# Shaping a nanobody against a RidA family protein

The starting design is a nanobody that sets its three binding loops, the CDRs, against a mostly helical patch of a RidA family protein from Chitinophagaceae. All structures and binding changes here are computed predictions, not experimental observations.

Target: MKRQFIVLVFSLLFSSCATKLNSVLNKQFIHVGSGYSKAVTVIANNVKTIYIAGLTGDGDDLETQTKSVFVNIKMELEAAGATLKDVVKMNTYIVNYQPGNIEIFRRVRKEILGETNMPASTVVGVQALAVANKIIEIEAVAVIQINKKN

Starting nanobody: QVQLQESGGGLVMTGGSLRLSCAVSGRTRYIFGMAWFRQAPGKEREFVSGMHLFRDETYSADSVKDRFTISRDKTKNTVYLQMNSLKPEDTAVYYCAASRYLPVESLYRPEDMDYWGQGTQVTVSS

A model of the two together, with the target as the first chain:
Amino acid sequence: MKRQFIVLVFSLLFSSCATKLNSVLNKQFIHVGSGYSKAVTVIANNVKTIYIAGLTGDGDDLETQTKSVFVNIKMELEAAGATLKDVVKMNTYIVNYQPGNIEIFRRVRKEILGETNMPASTVVGVQALAVANKIIEIEAVAVIQINKKN
Amino acid sequence: QVQLQESGGGLVMTGGSLRLSCAVSGRTRYIFGMAWFRQAPGKEREFVSGMHLFRDETYSADSVKDRFTISRDKTKNTVYLQMNSLKPEDTAVYYCAASRYLPVESLYRPEDMDYWGQGTQVTVSS
């Protein structure tokens, strides 16, 4: 009787844990284009993770294109229900990286994101981007808590 | 290409309240800051309150920071200035302004504003 009761309790706990680990992920695809989406969201356990595609921007120089990229990222985040404050990771790719480019990028990033709770960041130089006349491309990941409605 | 239209001004007694509205239209993609300025007769235009639109941070002049609050309703594309505990020295024409400059310092500077509304009169009587 005691051994059967212990086994039943352990089985119930084990079953409950396994059921939660196999929950269906809620995915949403935002601004779907040819061959990719500008944003993809994944909701699990009241957390929404938002993957922003590598985005480029308009402008004649690095500073202007960097501002334009951040406007585009902000727009995709808003479509996904998030803001720039929710970004936890950024990857930045700069064509023909030179020592001055990091200072231009850092200045624009600081004005847009502020100085606290900055995302994890990678900035690297590349030979080219997939789109002609683009100097910078940025991809991002944001994470938000989903509030239950009750 | 950006149009700003103030409303909500008028005559109010000392201690009263007003809410100014600034309707924003046109190509707002590169507007990074919005601010309220005021100009009393014979004085220069002065900063009242401003908002950095990317950081969602607000700033107010020391003379008004306990009484005035700037806010925004994105769905109505409108910026507000809630003015409480009004004093006769608050009498001025109030202007809404928008800036394409990214630094926070530009919110305080009339010369860094790219677009201006026509202004709305606020008169505070004794």
């Amino acid at each position: 009787m005691k051994r059967q009761f212990i086994v039943l309790v352990f089985s119930l706990l084990f079953s409950s844990c396994a059921t939660k680990l196999n929950s269906v992920l809620n995915k949403q695809f935002i601004h779907v284009g040819s061959g990719y989406s500008k944003a993809v969201t994944v909701i699990a356990n009241n957390v929404k993770t938002i993957y922003i595609a590598g985005l480029t921007g308009d402008g004649d120089d690095l500073e202007t294109q960097t501002k334009s990229v951040f406007v585009n990222i902000k727009m995709e985040l808003e479509a996904a229900g998030a803001t720039l404050k929710d970004v936890v990771k950024m990857n930045t790719y700069i064509v023909n990286y030179q020592p001055g480019n990091i200072e231009i990028f850092r200045r624009v990033r600081k004005e847009i994101l502020g100085e606290t709770n900055m995302p994890a960041s990678t900035v690297v130089g590349v030979q080219a981007l997939a789109v002609a006349n683009k100097i910078i491309e940025i991809e991002a990941v944001a994470v938000i808590q989903i509030n239950k409605k009750n | 290409q950006v149009q700003l239209q103030e409303s909500g001004g008028g005559l109010v007694m000392t201690g009263g309240s007003l809410r100014l509205s600034c309707a924003v239209s046109g190509r707002t993609r590169y507007i990074f800051g919005m601010a309220w300025f005021r100009q009393a007769p014979g004085k220069e235009r002065e900063f009242v309150s401003g908002m950095h639109l990317f950081r969602d941070e607000t700033y107010s002049a020391d003379s008004v920071k306990d009484r005035f609050t700037i806010s925004r309703d994105k769905t109505k594309n409108t910026v507000y200035l809630q003015m409480n505990s009004l004093k006769p020295e608050d009498t001025a024409v109030y202007y809404c302004a928008a800036s394409r400059y990214l630094p926070v310092e530009s919110l305080y500077r009339p010369e860094d504003m790219d677009y201006w509304g026509q202004g709305t009169q606020v008169t505070v009587s004794s």

Numbering is sequential along each chain, not by an antibody scheme. In CDR1, Arg29, Tyr30 and Phe32 gather around target Val71. In CDR2, Phe54 lies against target Phe70, Val71, Lys74, Leu84 and Ile112, while His52 hydrogen-bonds to the backbone of target Glu111. CDR3 meets that glutamate through Leu102 and Pro103. The nanobody's own Lys74, in the framework, forms a salt bridge with target Glu78.

Each trial builds on, and is compared with, the best design so far, called the reference.

## Trial 1: Tyrosine in place of Arg29

Arg29 touches target Val71 and hydrogen-bonds to target Asn72. Can an aromatic ring serve here?

Result: The modelled interaction gets much weaker, and the starting design stays. No reliable pose emerges; tyrosine may lack the flexible reach that arginine uses for its hydrogen bond.

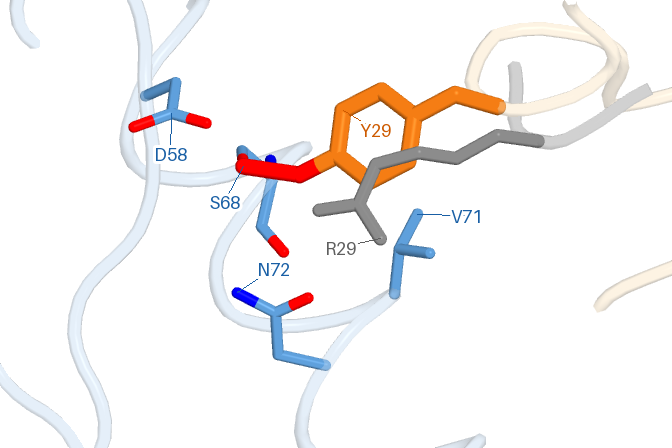
Tyrosine in place of Arg29 near target Ser68, Val71 and Asn72, with the old side chain gray, the new one orange and target residues blue. Dashes in these pictures mark polar contacts in a single prediction; the text goes by what most predictions agree on, which may be fewer bonds.

## Trial 2: Arginine in place of Pro103

Pro103 rests against target Glu111. What does a long, positive side chain do there?

Result: The modelled interaction gets stronger, and this becomes the reference. Arg103 touches the same glutamate without a salt bridge. Binder Glu105 no longer sits near that like charge, and binder Leu102 leaves target Val108. Removing proline may let the loop settle with less repulsion.

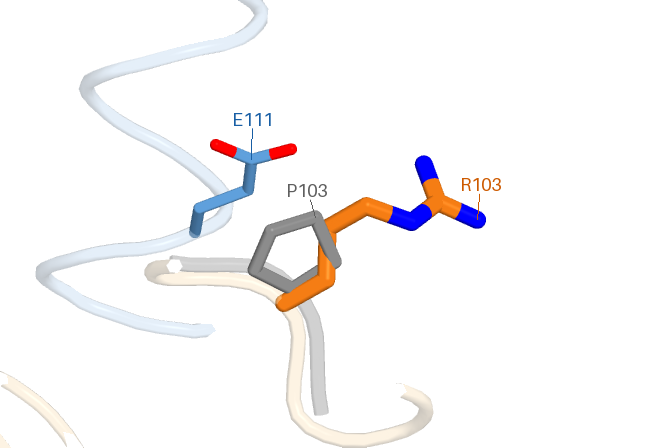
Arginine in place of Pro103, beside target Glu111.

## Trial 3: Methionine in place of Phe54, lysine in place of Arg100

Phe54 occupies the largely hydrophobic patch around target Phe70 and Ile112; Arg100 has no steady target contact. How do two conservative substitutions fare?

Result: Both are kept, as the modelled interaction gets much stronger. Met54 retains the ring's partners except target Leu84, and Lys100 makes no lasting contact. Binder Phe32, Asp56 and Glu57 gain contacts with target Lys67, Lys74 and Lys85 respectively, while binder Arg55 lets go of target Lys85 and Ile112. Flexible methionine may help its neighbors seat, but neither substitution is tested alone.

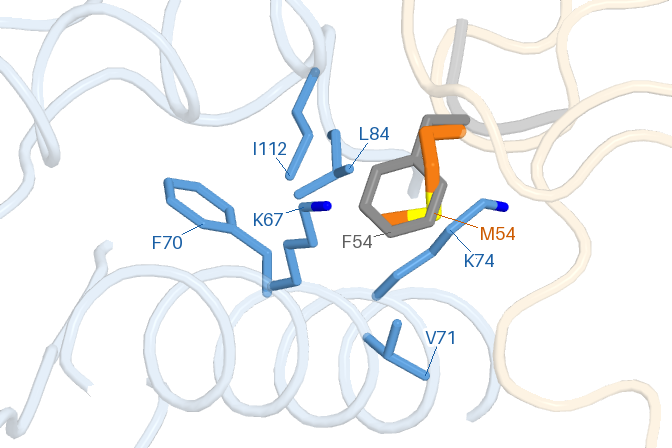
Methionine in place of Phe54, among target Phe70, Val71, Lys74, Leu84 and Ile112.

## Trial 4: Aspartate in place of Leu102

Leu102 lies against target Lys67, Glu111 and Ile112. Does an acid suit this mixed company?

Result: The modelled interaction is much weaker, and the reference holds. The variant has no dependable pose. Aspartate probably sacrifices nonpolar contact while bringing negative charge toward target Glu111.

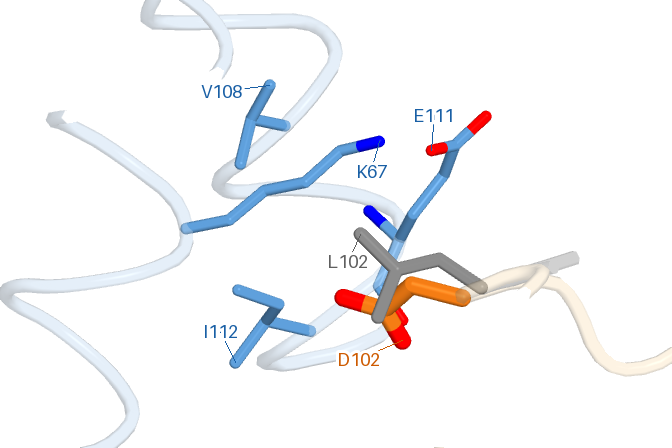
Aspartate in place of Leu102, overlaid on the reference pose near target Lys67, Glu111 and Ile112.

## Trial 5: Threonine in place of Tyr30, aspartate in place of Arg55

Tyr30 touches target Ser68 and Val71, hydrogen-bonding to the serine. In this reference, Arg55 hydrogen-bonds to the backbone of target Lys110 and Glu111. What follows from shrinking one and reversing the other's charge?

Result: The pair makes the modelled interaction much weaker and is dropped. The pose is uncertain. Aspartate cannot donate hydrogen bonds to backbone carbonyls, a plausible cause, though threonine may contribute.

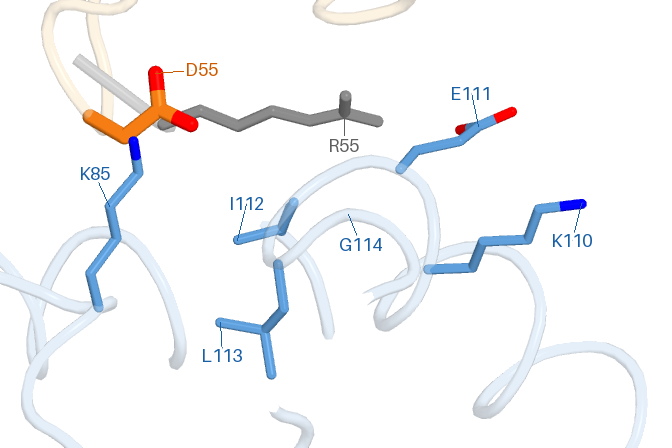
Aspartate in place of Arg55, overlaid on the reference pose near target Lys85, Lys110 and Glu111.

## Trial 6: Asparagine in place of Arg103

Arg103 leans on target Glu111. Does its charge matter?

Result: The modelled interaction is essentially unchanged, so arginine stays. Asn103 only grazes the glutamate, suggesting that the earlier gain owes more to losing proline than to adding charge.

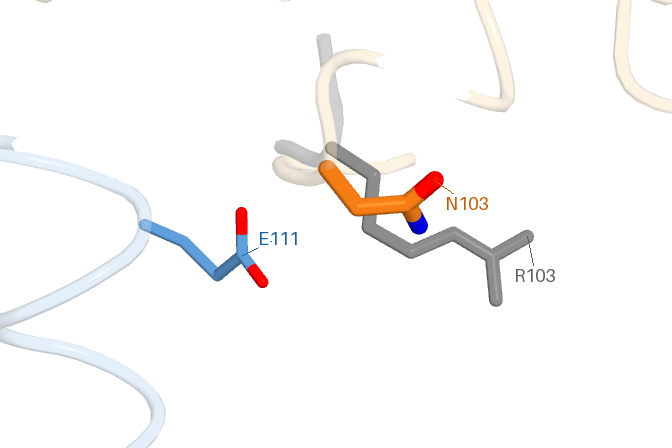
Asparagine in place of Arg103, beside target Glu111.

## Trial 7: Leucine in place of Tyr30, proline in place of Arg103, tyrosine in place of Met113

Tyr30 meets target Ser68 and Val71, Arg103 meets target Glu111, and Met113 has no steady target partner. What happens when all three change?

Result: The modelled interaction gets weaker, and none is kept. Leu30 touches target Ser68 without a hydrogen bond, and Pro103 touches target Glu111. Binder Arg55 gains contact with target Ile112 and Leu113, but binder Arg29 and Arg55 each lose a hydrogen bond, and Asp56 its salt bridge. Proline's return is a reasonable suspect, though not isolated here.

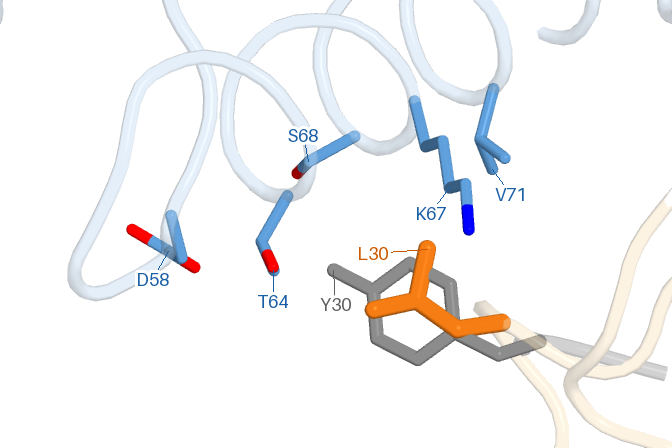
Leucine in place of Tyr30, near target Lys67, Ser68 and Val71.

## Trial 8: Histidine in place of Arg55

Arg55 reaches the backbone of target Lys110 and Glu111, at a helix end. Can histidine do this job?

Result: A much weaker modelled interaction leaves the reference standing. His55 lies against target Ile112, Leu113 and Gly114, and its backbone bonds to target Lys85. Both bonds to the helix end vanish, as does binder Asp56's salt bridge. The exposed carbonyls there probably favor a long, positive donor.

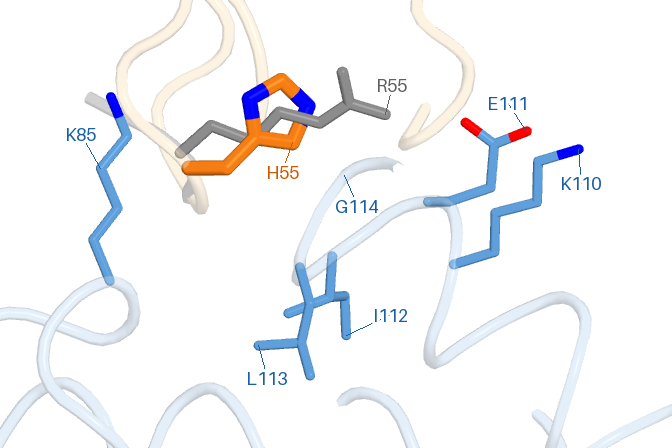
Histidine in place of Arg55, near target Lys85 and Lys110 through Gly114.

## Trial 9: Phenylalanine in place of Arg55, arginine in place of Leu102

Arg55 bonds to the target backbone, while Leu102 touches target Lys67, Glu111 and Ile112. Can the charged and hydrophobic positions trade character?

Result: The modelled interaction gets much weaker, and both are discarded. With no trustworthy pose, the reasons are inferred: phenylalanine's ring donates no hydrogen bonds, and Arg102 may be repelled by target Lys67.

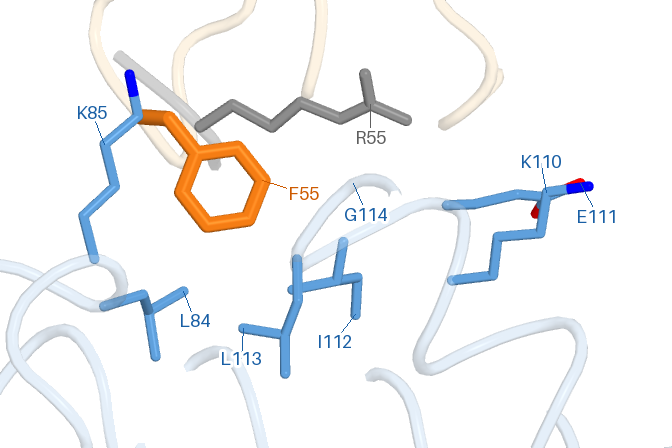
Phenylalanine in place of Arg55, overlaid on the reference pose near target Lys85, Lys110 and Glu111.

## Trial 10: Tyrosine in place of Leu102

Is there room for a ring where Leu102 meets target Lys67, Glu111 and Ile112?

Result: Leucine stays, because the modelled interaction gets weaker. Tyr102 hydrogen-bonds to target Glu63 and reaches target Val108, but loses target Ile112. Hydrogen bonds shift elsewhere, and binder Asp56 loses its salt bridge. The ring may unsettle more than its new contacts repay.

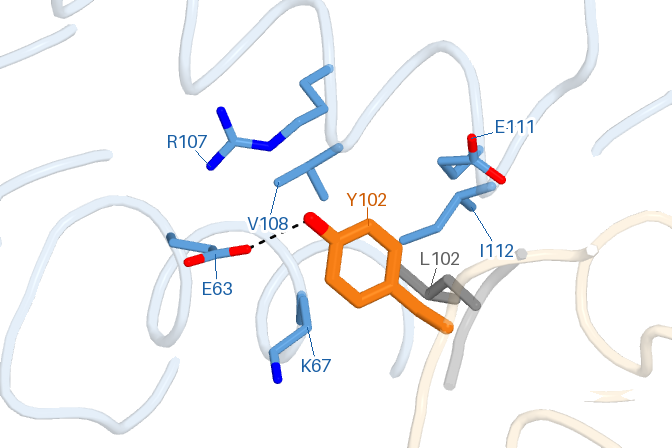
Tyrosine in place of Leu102, among target Glu63, Lys67, Val108, Glu111 and Ile112.

## Trial 11: Lysine in place of Arg55, glycine in place of Glu57, methionine in place of Leu102

Arg55 bonds to the target's helix end, Glu57 forms a salt bridge with target Lys85, and Leu102 touches target Ile112 and its neighbors. How do two similar side chains and a glycine fare?

Result: The modelled interaction becomes much weaker, and the reference is unchanged. No convincing pose appears. Lysine may not reproduce arginine's paired bonds, and glycine cannot form the salt bridge, but the effects cannot be separated.

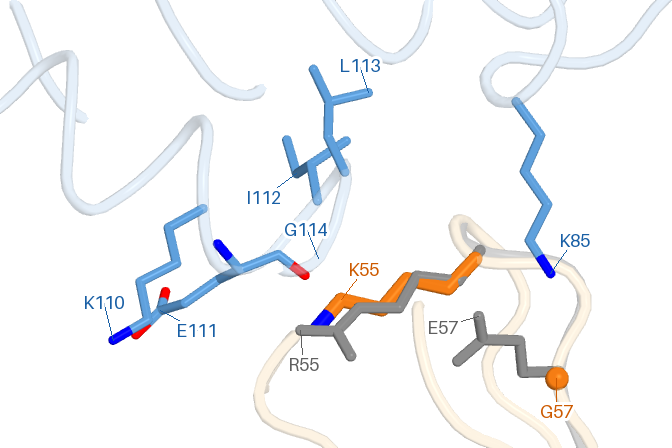
Lysine in place of Arg55 and glycine in place of Glu57, overlaid on the reference pose near target Lys85, Lys110 and Glu111.

## Trial 12: Valine in place of Leu53, glycine in place of Arg55, asparagine in place of Asp56

Leu53 brushes target Lys74, and Arg55 holds the target backbone. Asp56 pairs with that lysine but lies near the negative target Glu78. What does a less charged CDR2 do?

Result: It gives a much weaker modelled interaction and is set aside. The pose is unresolved; losing the arginine's bonds and the salt bridge probably outweighs any relief from repulsion.

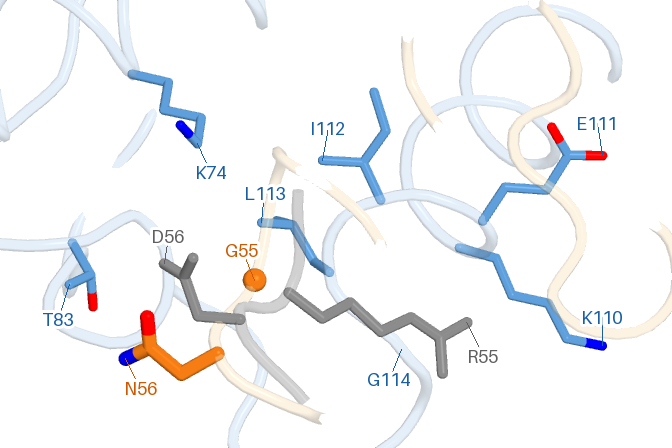
Glycine in place of Arg55 and asparagine in place of Asp56, near target Lys74, Lys110 and Glu111.

## Trial 13: Leucine in place of Tyr30, leucine in place of Gly33, serine in place of Tyr101

Tyr30 contacts target Ser68 and Val71, while Gly33 and Tyr101 have no steady target contacts. Which way does this combination go?

Result: The modelled interaction gets stronger, and all three enter the reference. Leu30 now lies against target Lys67; Leu33 and Ser101 find no lasting target partner. Binder Arg55 adds a backbone hydrogen bond to target Lys85, and binder Arg29 leaves target Val71. These contacts do not clearly explain the gain, which may come from loop shape.

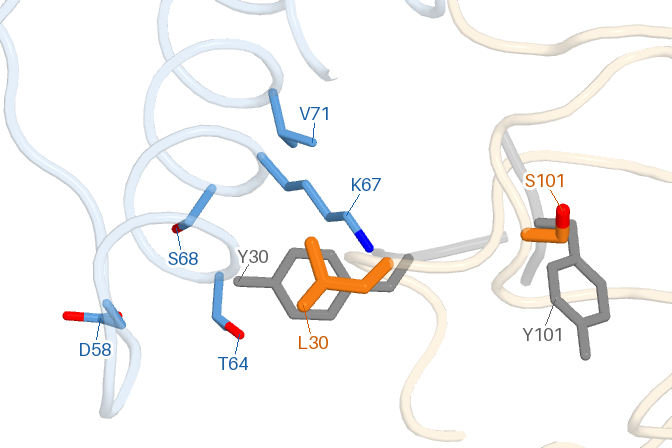
Leucine in place of Tyr30 and serine in place of Tyr101, with target Lys67, Ser68 and Val71.

## Trial 14: Phenylalanine in place of Leu30, glycine in place of Phe32, serine in place of Arg103

Leu30 touches target Lys67, Phe32 covers target Lys67 and Val71, and Arg103 now only skims target Glu111. Can CDR1 carry its ring at a different position?

Result: The modelled interaction gets much weaker, so the reference remains. Phe30 touches target Ser68, Gly32 has no steady contact, and Ser103 skims the glutamate. Although binder Arg29 regains target Val71, losing Phe32's nonpolar surface is probably the main cost.

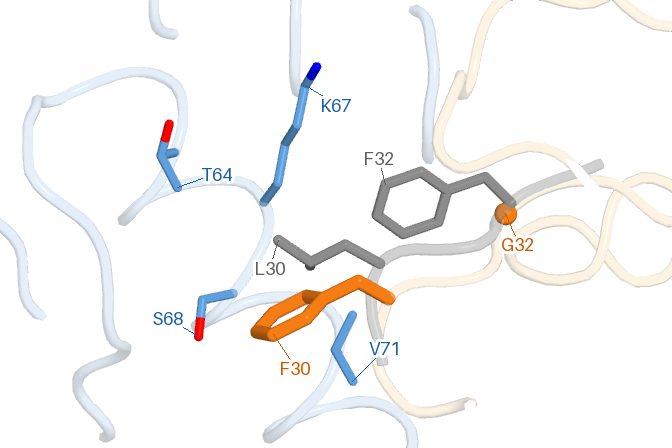
Phenylalanine in place of Leu30 and glycine in place of Phe32, near target Lys67, Ser68 and Val71.

## Trial 15: Tyrosine in place of Leu30, phenylalanine in place of Met54, serine in place of Leu102

Leu30 and Leu102 share target Lys67, while Met54 touches target Phe70, Val71, Lys74 and Ile112. What comes of restoring two starting residues alongside a small polar one?

Result: The modelled interaction is weaker, and none carries forward. Tyr30 recovers its original contacts, Phe54 trades target Phe70 for Leu84, and Ser102 hydrogen-bonds to target Glu111. The new bonds may not offset losing binder Leu102's packing and Asp56's salt bridge.

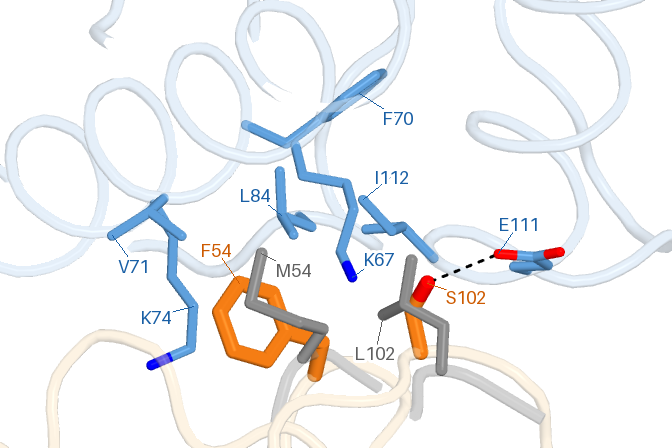
Phenylalanine in place of Met54 and serine in place of Leu102, with target Phe70, Val71, Glu111 and Ile112.

## Trial 16: Asparagine in place of Arg55, isoleucine in place of Glu57

Both residues engage target Lys85, and Arg55 also bonds to the target's helix end. Can neutral side chains take over?

Result: With a much weaker modelled interaction, the pair is dropped. Asn55 scarcely reaches target Ile112, and Ile57 has no steady contact. Binder Asp56 loses its salt bridge, while binder Arg103 gains one with target Glu111, apparently too little to replace CDR2's polar network.

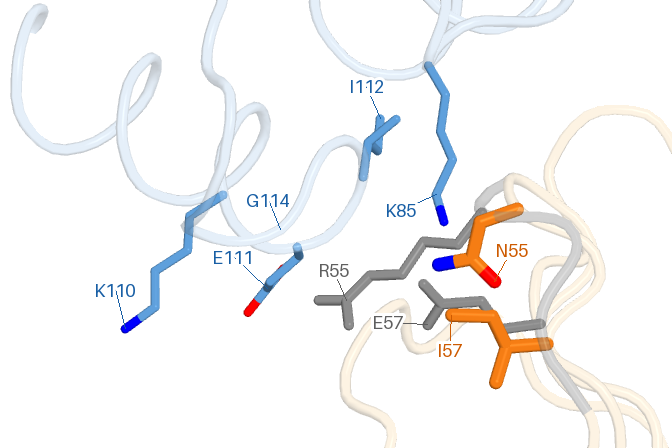
Asparagine in place of Arg55 and isoleucine in place of Glu57, near target Lys85, Lys110, Glu111 and Ile112.

## Trial 17: Histidine in place of Leu30, aspartate in place of Phe32, glutamine in place of Met54

Together these residues cover target Lys67, Phe70, Val71, Lys74 and Ile112. Does that surface accept more polar partners?

Result: The modelled interaction gets much weaker, and the reference stands. The variant cannot be placed with confidence. Burying polar groups against nonpolar surface is probably costly, though no single substitution can be blamed.

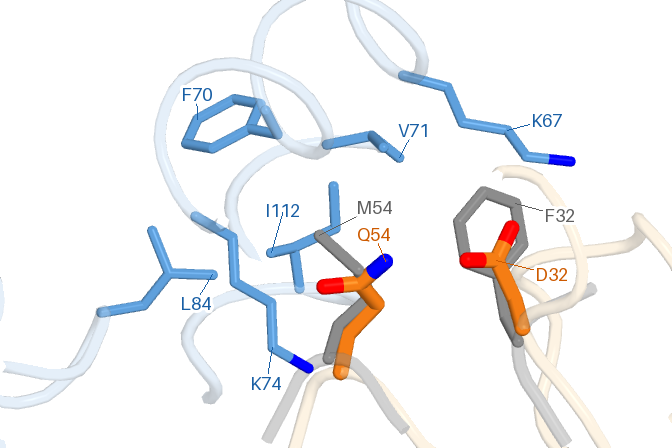
Glutamine in place of Met54 and aspartate in place of Phe32, near target Lys67, Phe70, Val71 and Ile112.

## The final design

The best design is that of trial 13, with a confidently predicted interface and a much stronger modelled interaction than the start. It carries Leu30, Leu33, Met54, Lys100, Ser101 and Arg103.

Final nanobody: QVQLQESGGGLVMTGGSLRLSCAVSGRTRLIFLMAWFRQAPGKEREFVSGMHLMRDETYSADSVKDRFTISRDKTKNTVYLQMNSLKPEDTAVYYCAASKSLRVESLYRPEDMDYWGQGTQVTVSS

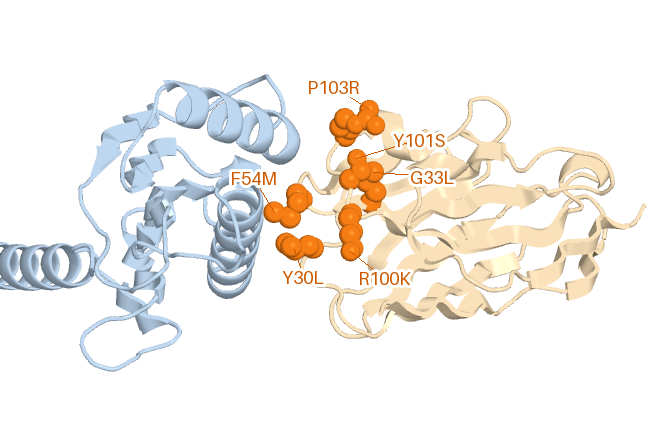
The final complex, with the target pale blue, the binder pale orange and side chains that differ from the start as orange spheres.

## What does this target want from a binder?

The predictions favor a hydrophobic center: binder Phe32 over target Lys67 and Val71, binder Met54 against target Phe70 and Ile112, and binder Leu102 against target Lys67, Glu111 and Ile112. The evidence is most direct for Leu102, which outperforms both aspartate and tyrosine in single substitutions.

Around that center, they favor arginines as hydrogen-bond donors, with binder Arg29 reaching target Ser68 and Asn72, and binder Arg55 the backbone of target Lys110 and Glu111. Acids at binder positions 56 and 57 pair with target Lys74 and Lys85, though neither is tested alone. Binder His52 and Lys74 keep their original partners but are never varied.

The predictions argue against proline at binder position 103, replacing Arg29 or Arg55, and shrinking or charging the hydrophobic center. They also suggest judging any new hydrogen bond against the packing given up to make it.